The starting design is a 120-residue nanobody (VHH) directed at a restriction endonuclease type IV Mrr domain-containing protein from Cyanophyceae, possibly just one domain of it. As modelled, the nanobody has no well-defined seat on the target.

Target sequence: MYFPSELSLKKFLFVFFKVHGYEAATEVLLKGGGKADLITSAYIIECKKVLTRSHLFEAAGQLTTYLKARPDKLLVIAGLTPVSGMYDAKQAAQRLENVGYSVWFIDELEIFKSFYKRWYELF

Starting design: EVQLAESGGGLVEPGGSLRLSCAASGRPIPLDDGGWGRQAPGKQRELVATIDSPGDTEYVDSVKGRFTISRDNAKNTVYLQMNSLKPEDTAVYYCNAKATYSSTRRTDSWGQGTQVTVSS

Co-folded model of the target and the binder:
């Protein structure tokens, strides 16, 4: 699974949710400041091209600022599994999941892998 | 955690119709697959209809052409339209949902079931 940019990964997730019948919007300005990468009927999602340890904690910090504006949403960090530093990234992800974030390594989740095959065939 | 609640079961005459609903509540998630299984007395539970995330459906031969599975992701609901019901369709019908929360957290959940009885 490959994305040329963080923007292309964000567009992929946006289209995924729209095709599956969810309400979704990108680049949403939130009350209290900050711009969420993607909001759906269920989630606030921060996207990183690759989920390194540092990117995971950066995304978590961003999501925390959004929680006050939308406490009804689940907090998600989404991106690709890193080739280098995978062990540290997976440990950081587990720590974040223990405190209420959801971490999606997109290339490891069958629902996104299956959609990526269809996405690639269409575009 | 996903909670599944079935409804729409009951007593119906042969040739009749019922519509089963399965509402998912609790944490909203992207559903990988939805489905309906049934368990007749003295038998093991078996899947009879499935619908995947793109919306592709599969059915066992005994219900094909009579049953239709559908989904409404905005409502987190899966439906089973049952037409031309036969006495051999008598069973407890269970909703199934497979969900992926993360690379290490996946669930395969079943509802508590709804009774469908087809008799004259």
């Amino acid at each position: 699974m490959y994305f040329p940019s963080e923007l292309s990964l964000k567009k992929f997730l946006f289209v995924f949710f729209k095709v599956h019948g969810y309400e979704a919007a990108t680049e949403v300005l939130l009350k209290g400041g900050g711009k969420a990468d993607l909001i759906t009927s269920a989630y606030i999602i921060e996207c990183k091209k690759v989920l390194t340890r540092s990117h995971l904690f950066e995304a978590a910090g961003q999501l925390t600022t959004y929680l006050k504006a939308r406490p009804d949403k689940l907090l998600v960090i989404a991106g690709l599994t890193p080739v280098s530093g995978m062990y540290d990234a997976k440990q950081a992800a587990q720590r974040l999941e223990n405190v209420g974030y959801s971490v999606w390594f997109i290339d490891e989740l069958e629902i996104f892998k299956s959609f990526y095959k269809r996405w690639y065939e269409l575009f | 955690e996903v909670q599944l609640a079935e409804s729409g079961g009951g007593l119906v005459e042969p040739g009749g119709s019922l519509r089963l609903s399965c509402a998912a509540s609790g944490r909203p998630i992207p559903l990988d697959d939805g489905g309906w299984g049934r368990q007749a007395p003295g038998k093991q539970r078996e899947l009879v209809a499935t619908i995947d995330s793109p919306g592709d459906t599969e059915y066992v031969d005994s219900v094909k052409g009579r049953f239709t599975i559908s989904r409404d992701n905005a409502k987190n609901t899966v439906y089973l339209q049952m037409n031309s019901l036969k006495p051999e369709d008598t069973a407890v019908y269970y909703c199934n949902a497979k969900a992926t929360y993360s690379s290490t957290r996946r669930t395969d959940s079943w509802g508590q079931g709804t009774q469908v009885t087809v008799s004259s």

None of these nanobodies has been made or assayed, so every structure and every effect on binding is a prediction. Residues are numbered sequentially along each chain, not by an antibody scheme. Each mutant is built from, and compared with, the incumbent, the best design so far.

## Mutant 1: CDR2 and CDR3

Ser53→Pro + Pro54→Asp + Ser103→Thr ranks lower than the starting design. Neither sequence settles reliably on the target, so there are no contacts to explain the difference.

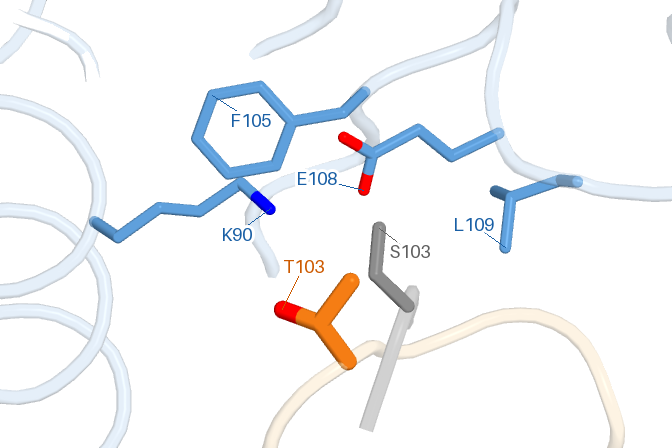
Ser103→Thr with target Lys90, Phe105, Glu108 and Leu109; close-ups show the old side chain in gray, the new in orange and target residues in blue. Each close-up shows one of several predicted models, with close polar atoms joined by dashes; the discussion ignores those that don't recur across predictions.

## Mutant 2: histidine at 102

Ser102→His, in CDR3, is predicted to diminish binding. A small hydroxyl gives way to an imidazole ring, and the placement of the nanobody remains uncertain.

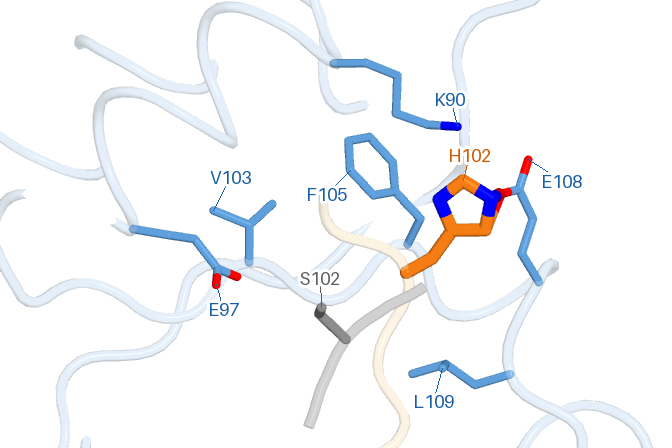
Ser102→His with target Glu97, Val103 and Phe105.

## Mutant 3: phenylalanine at 102

Ser102→Phe also brings a predicted loss. The added hydrophobic surface produces no dependable binding mode.

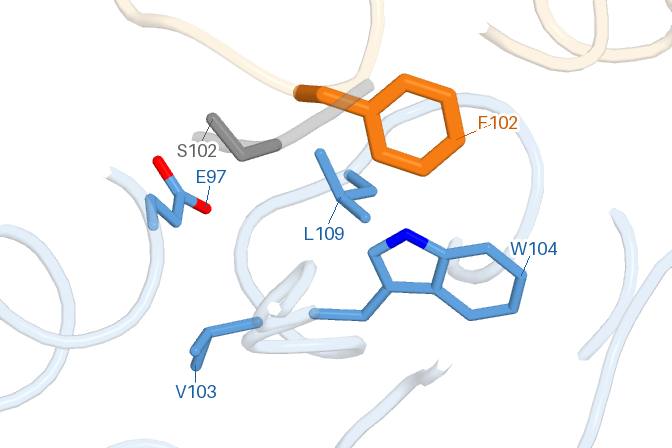
Ser102→Phe with target Glu97, Val103, Trp104 and Leu109.

## Mutant 4: asparagine at 102

With Ser102→Asn, predicted affinity decreases, and the complex is again unresolved. Serine thus outranks aromatic and polar alternatives alike, though no contact shows why.

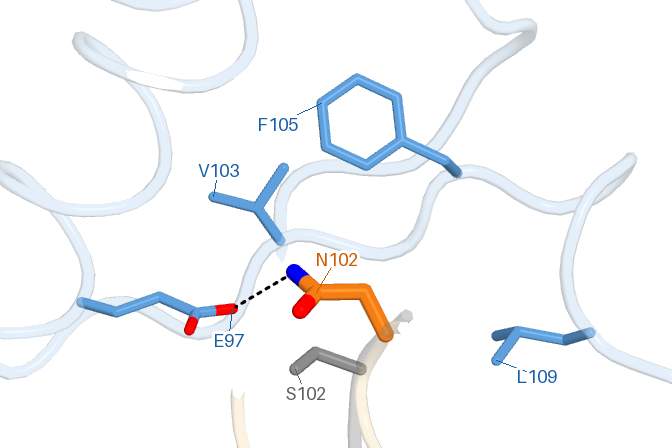
Ser102→Asn with target Glu97, Val103, Phe105 and Leu109.

## Mutant 5: CDR2 and CDR3

Ser53→Ile + Pro54→Asp + Ser103→Thr is predicted to boost binding and becomes the incumbent. A defined interface now appears. In CDR2, Ile53 rests against target His20, while Asp54 hydrogen-bonds to that histidine and forms a salt bridge with target Arg118. In CDR3, Thr103 pairs backbone to backbone with target Val103, hydrogen-bonds to the main chain of target Phe105, and lies against Phe105 and Glu108.

Mutant 1 differs only in having proline at 53, so isoleucine is the better residue there, perhaps because proline constrains the loop. The contributions of Asp54 and Thr103 cannot be separated.

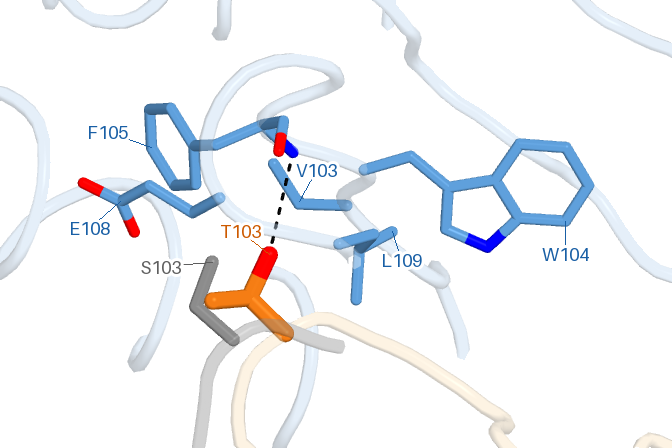
Ser103→Thr with target Val103, Trp104, Phe105 and Glu108.

## Mutant 6: CDR2 and CDR3

Asp54→Ala + Tyr101→Asn + Arg105→Lys is predicted to bind more weakly, and its position on the target becomes uncertain. In the incumbent, the backbone of the nanobody's Tyr101 bonds to target Trp104, and Arg105 only grazes target Glu97 and Ser102. Removing the carboxylate that engages target His20 and Arg118 is a plausible cause, but it is not isolated.

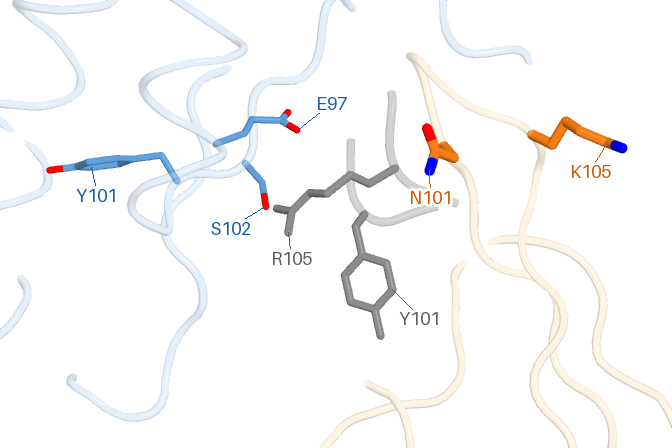
Tyr101→Asn + Arg105→Lys, overlaid on the incumbent's pose, with target Glu97, Tyr101 and Ser102.

## Mutant 7: CDR1 and CDR3

Ile29→Ala + Thr103→Val + Arg105→Thr ranks lower, with no reliable placement. Alanine removes most of the side chain that meets target Leu74, and position 105 loses length and charge. Valine keeps threonine's shape but lacks the hydroxyl for bonding to the target's main chain. Any of these could matter.

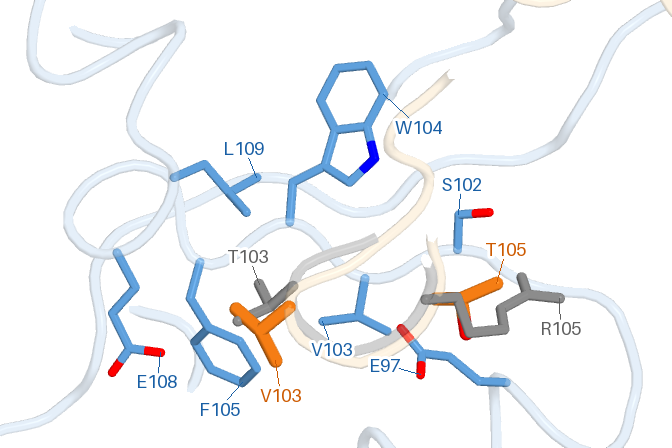
Thr103→Val + Arg105→Thr with target Glu97, Ser102, Val103 and Phe105.

## Mutant 8: valine at 30

Pro30→Val causes a large predicted loss. The CDR1 proline sits against target Tyr22 and Tyr43, whereas the valine mutant has no settled pose. Valine is also hydrophobic, so what this particular loop sequence misses may be proline's rigidity.

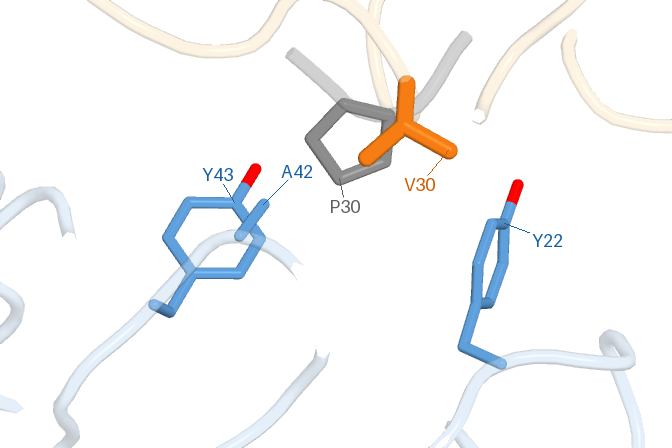
Pro30→Val with target Tyr22, Ala42 and Tyr43.

## Mutant 9: isoleucine at 101

Predicted affinity increases with Tyr101→Ile, which is carried forward. The residue's backbone keeps its hydrogen bond to target Trp104 and adds one to target Ser102. Elsewhere, Ile53 reaches target Phe16, Thr100 meets target Leu109, and framework Asn73 bonds to target Tyr22. A β-branched residue favors an extended backbone, which may help CDR3 lie along the target's strand.

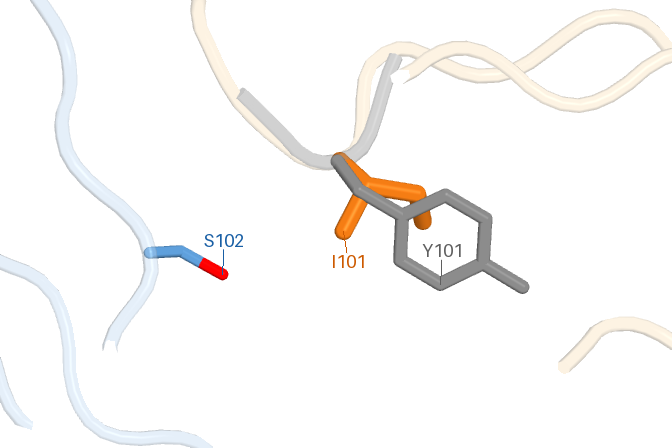
Tyr101→Ile with target Ser102.

## Mutant 10: CDR1 and CDR3

Asp32→Leu + Thr100→Glu + Ile101→Leu is predicted to diminish binding. Glu100 stays against target Leu109 and bonds to the backbone of target Glu110 and Ile111, and Ile53 gains contact with Ile111. However, Leu32 gives up the aspartate's contact with that same isoleucine, and Leu101 keeps the bond to target Trp104 but not to target Ser102.

The nanobody's Ser102 also leaves target Ser102, and Arg105 loses the incumbent's salt bridge to target Glu97 and bond to the backbone of target Tyr101. Loosening this end of CDR3 seems to outweigh the new contacts.

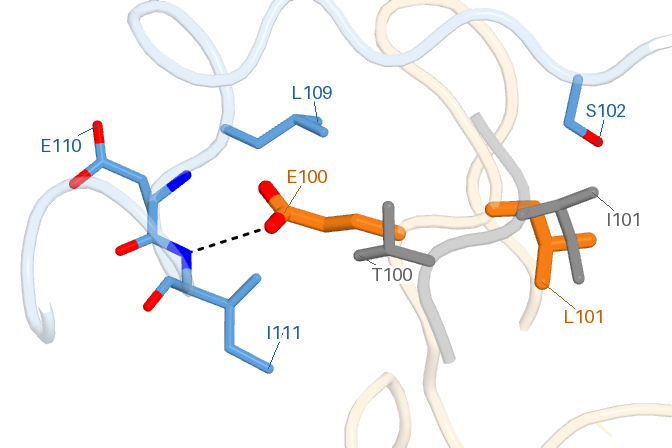
Thr100→Glu + Ile101→Leu with target Ser102, Leu109, Glu110 and Ile111.

## Mutant 11: leucine at 54

Asp54→Leu ranks far lower. Leucine still touches target His20 and Arg118 but can form neither the hydrogen bond nor the salt bridge, and Asn73 loses its bond to target Tyr22. This lone replacement suggests that the site needs aspartate's charge and polarity, for which a hydrophobe of similar size cannot substitute.

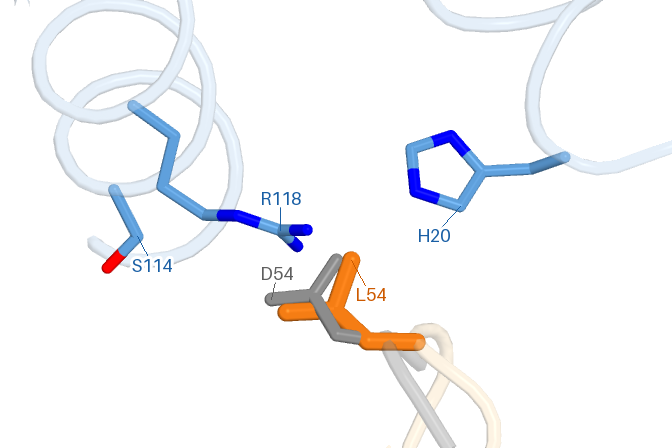
Asp54→Leu with target His20, Ser114 and Arg118.

## Mutant 12: CDR1 and CDR3

Pro30→Trp + Thr103→Tyr + Arg105→His is predicted to bind much more weakly, and no clear interface survives. Large rings replace the compact residues lying against target Tyr22 and Tyr43 and along the target's Val103–Phe105 strand. Histidine, shorter and mostly neutral, is also a poor substitute for arginine opposite target Glu97. Crowding and lost charge may both contribute.

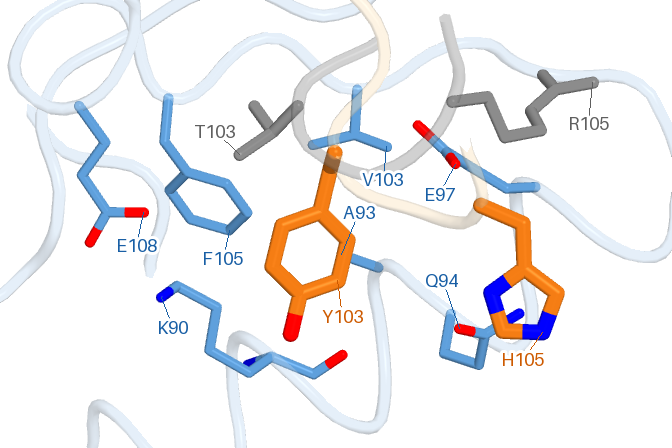
Thr103→Tyr + Arg105→His with target Gln94, Glu97, Val103, Phe105 and Glu108.

## Mutant 13: alanine at 100

Thr100→Ala gives a predicted loss. Threonine leans on target Leu109, which alanine scarcely reaches, and the salt bridge from Arg105 to target Glu97 disappears. Packing at position 100 may therefore help steady the rest of CDR3.

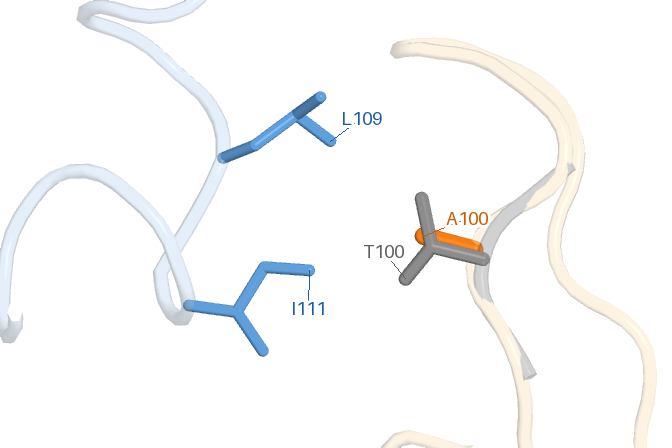
Thr100→Ala with target Leu109 and Ile111.

## Mutant 14: CDR1 and CDR3

Pro28→Asn + Pro30→Val + Thr100→Tyr yields a predicted gain and takes over as the incumbent. Pro28 only brushed target Ala42, whereas Asn28 lies against target Tyr22. Val30 retains proline's contacts with target Tyr22 and Tyr43, extends to target Phe16 and Phe17, and bonds to Tyr43 through its backbone. Tyr100 covers target Ile111 as well as Leu109. Leu31 adds a backbone bond to target Tyr22 and Ile53 meets target Ile111, although Asn73 loses its bond to Tyr22.

Pro30→Val alone was strongly disfavored in mutant 8, so its effect depends on context. Removing both prolines may let CDR1 refit against the aromatic patch, but Tyr100 and the previously adopted Ile101 could also account for the difference.

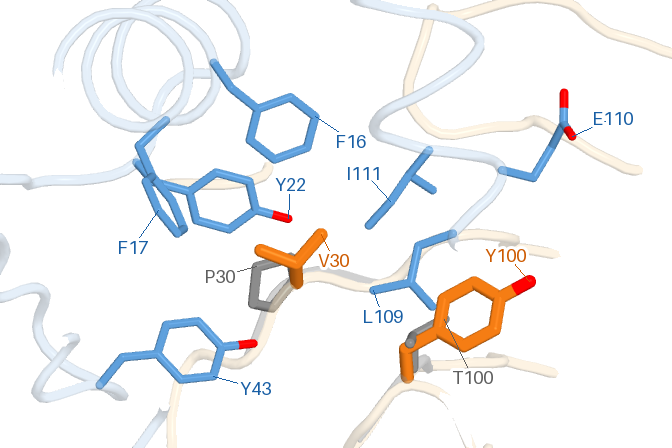
Pro30→Val + Thr100→Tyr with target Phe16, Phe17, Tyr22, Tyr43, Leu109 and Ile111.

## Mutant 15: CDR2 and CDR3

With Asp54→Tyr + Asp56→Trp + Thr103→Val, predicted affinity decreases sharply and the pose becomes unreliable. Asp56 had no persistent target contact, but the other replacements remove the charge facing target Arg118 and the hydroxyl beside the target's strand. The first echoes mutant 11, though neither is isolated here.

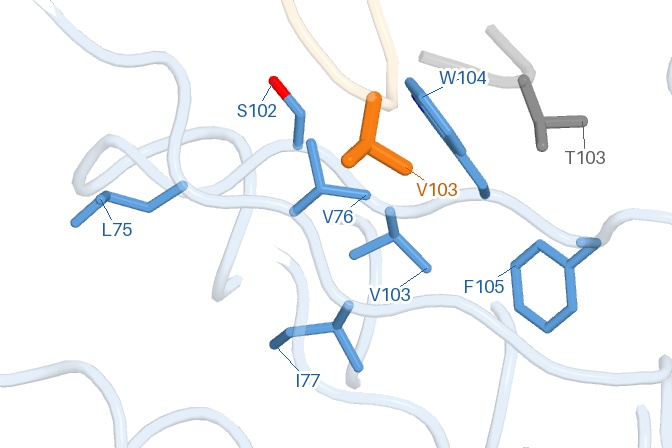
Thr103→Val, overlaid on the incumbent's pose, with target Ser102, Val103, Trp104 and Phe105.

## Mutant 16: all three CDRs

Ile29→Phe + Ile53→Met + Ser102→Asn ranks far below the incumbent and cannot be placed with confidence. Ile29 had touched target Tyr43, Ile53 had met target His20 and Ile111, and the nanobody's Ser102 had hydrogen-bonded to target Glu97. Each replacement is larger or longer and may fit poorly, and asparagine was already disfavored in mutant 4.

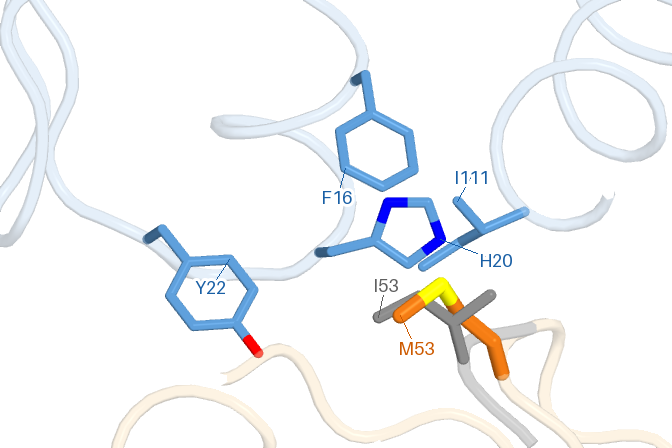
Ile53→Met with target Phe16, His20, Tyr22 and Ile111.

## Mutant 17: CDR2 and CDR3

A large predicted loss follows Ile53→Gln + Ser102→Glu + Thr103→Leu, again without a defined complex. In the incumbent's arrangement, glutamine would bring a polar group to a hydrophobic contact, glutamate would face the like charge of target Glu97, and leucine would offer the strand no hydroxyl. Their separate costs are unknown.

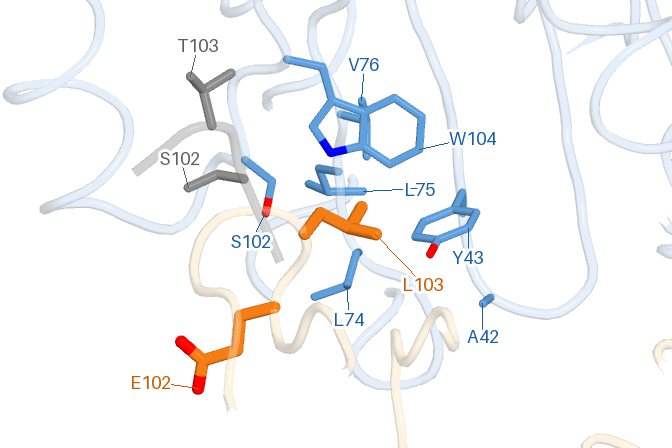
Ser102→Glu + Thr103→Leu, overlaid on the incumbent's pose, with target Tyr43, Leu74, Ser102 and Trp104.

## Mutant 18: leucine at 29

Ile29→Leu leaves predicted binding essentially unchanged, and the incumbent stays. Leucine keeps the contact with target Tyr43 and adds target Leu74, suggesting that either aliphatic isomer suits this position.

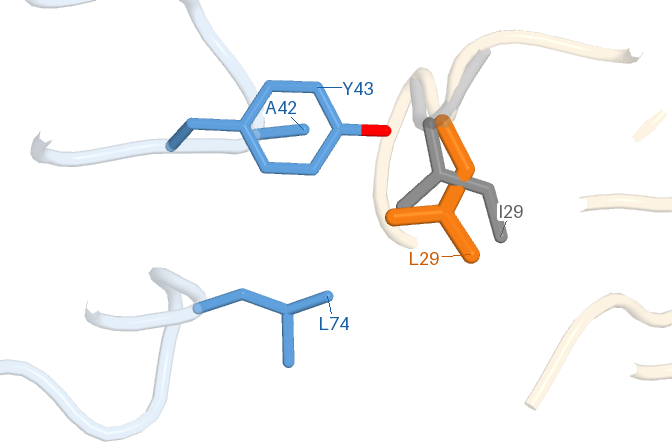
Ile29→Leu with target Ala42, Tyr43 and Leu74.

## The final design and the target's preferences

Mutant 14 is the best design overall, ranking far above the start with a confidently predicted interface. It carries Pro28→Asn + Pro30→Val + Ser53→Ile + Pro54→Asp + Thr100→Tyr + Tyr101→Ile + Ser103→Thr.

Final design: EVQLAESGGGLVEPGGSLRLSCAASGRNIVLDDGGWGRQAPGKQRELVATIDIDGDTEYVDSVKGRFTISRDNAKNTVYLQMNSLKPEDTAVYYCNAKAYISTTRRTDSWGQGTQVTVSS

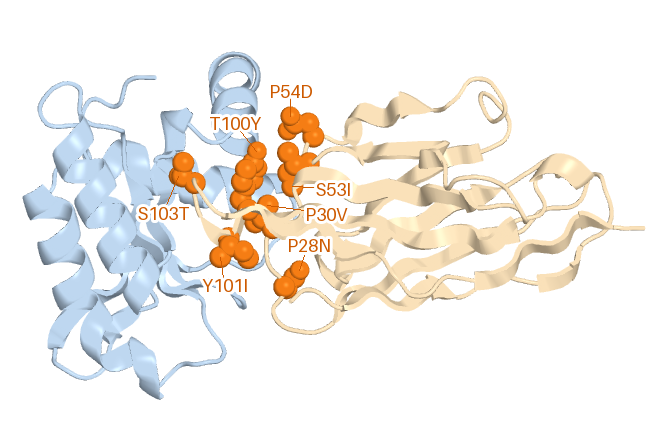
The whole final complex, with the target in pale blue, the nanobody in pale orange and side chains that differ from the start as orange spheres.

The predictions favor a CDR3 that follows the target's Ser102–Phe105 strand, with Ile101 and Thr103 making backbone hydrogen bonds. Position 100 appears to need enough bulk to cover target Leu109, while the nanobody's small Ser102 and positive Arg105 engage target Glu97. In CDR2, they favor hydrophobic Ile53 against target His20 and Ile111, and negatively charged Asp54 against His20 and Arg118.

In CDR1, they favor isoleucine or leucine at 29 and a compact hydrophobe at 30 against the aromatic patch around target Tyr22 and Tyr43, with valine favored only alongside Asn28, Tyr100 and Ile101. Arg27 extends the interface across target Ala42, Asp72, Lys73 and Leu74, though it was never varied.

The clearest things to avoid, by these predictions, are losing the carboxylate at 54, trimming 100 to alanine, enlarging 102 and placing proline at 53. Replacing Thr103 or Arg105 also looks unfavorable, although that evidence comes only from combined replacements.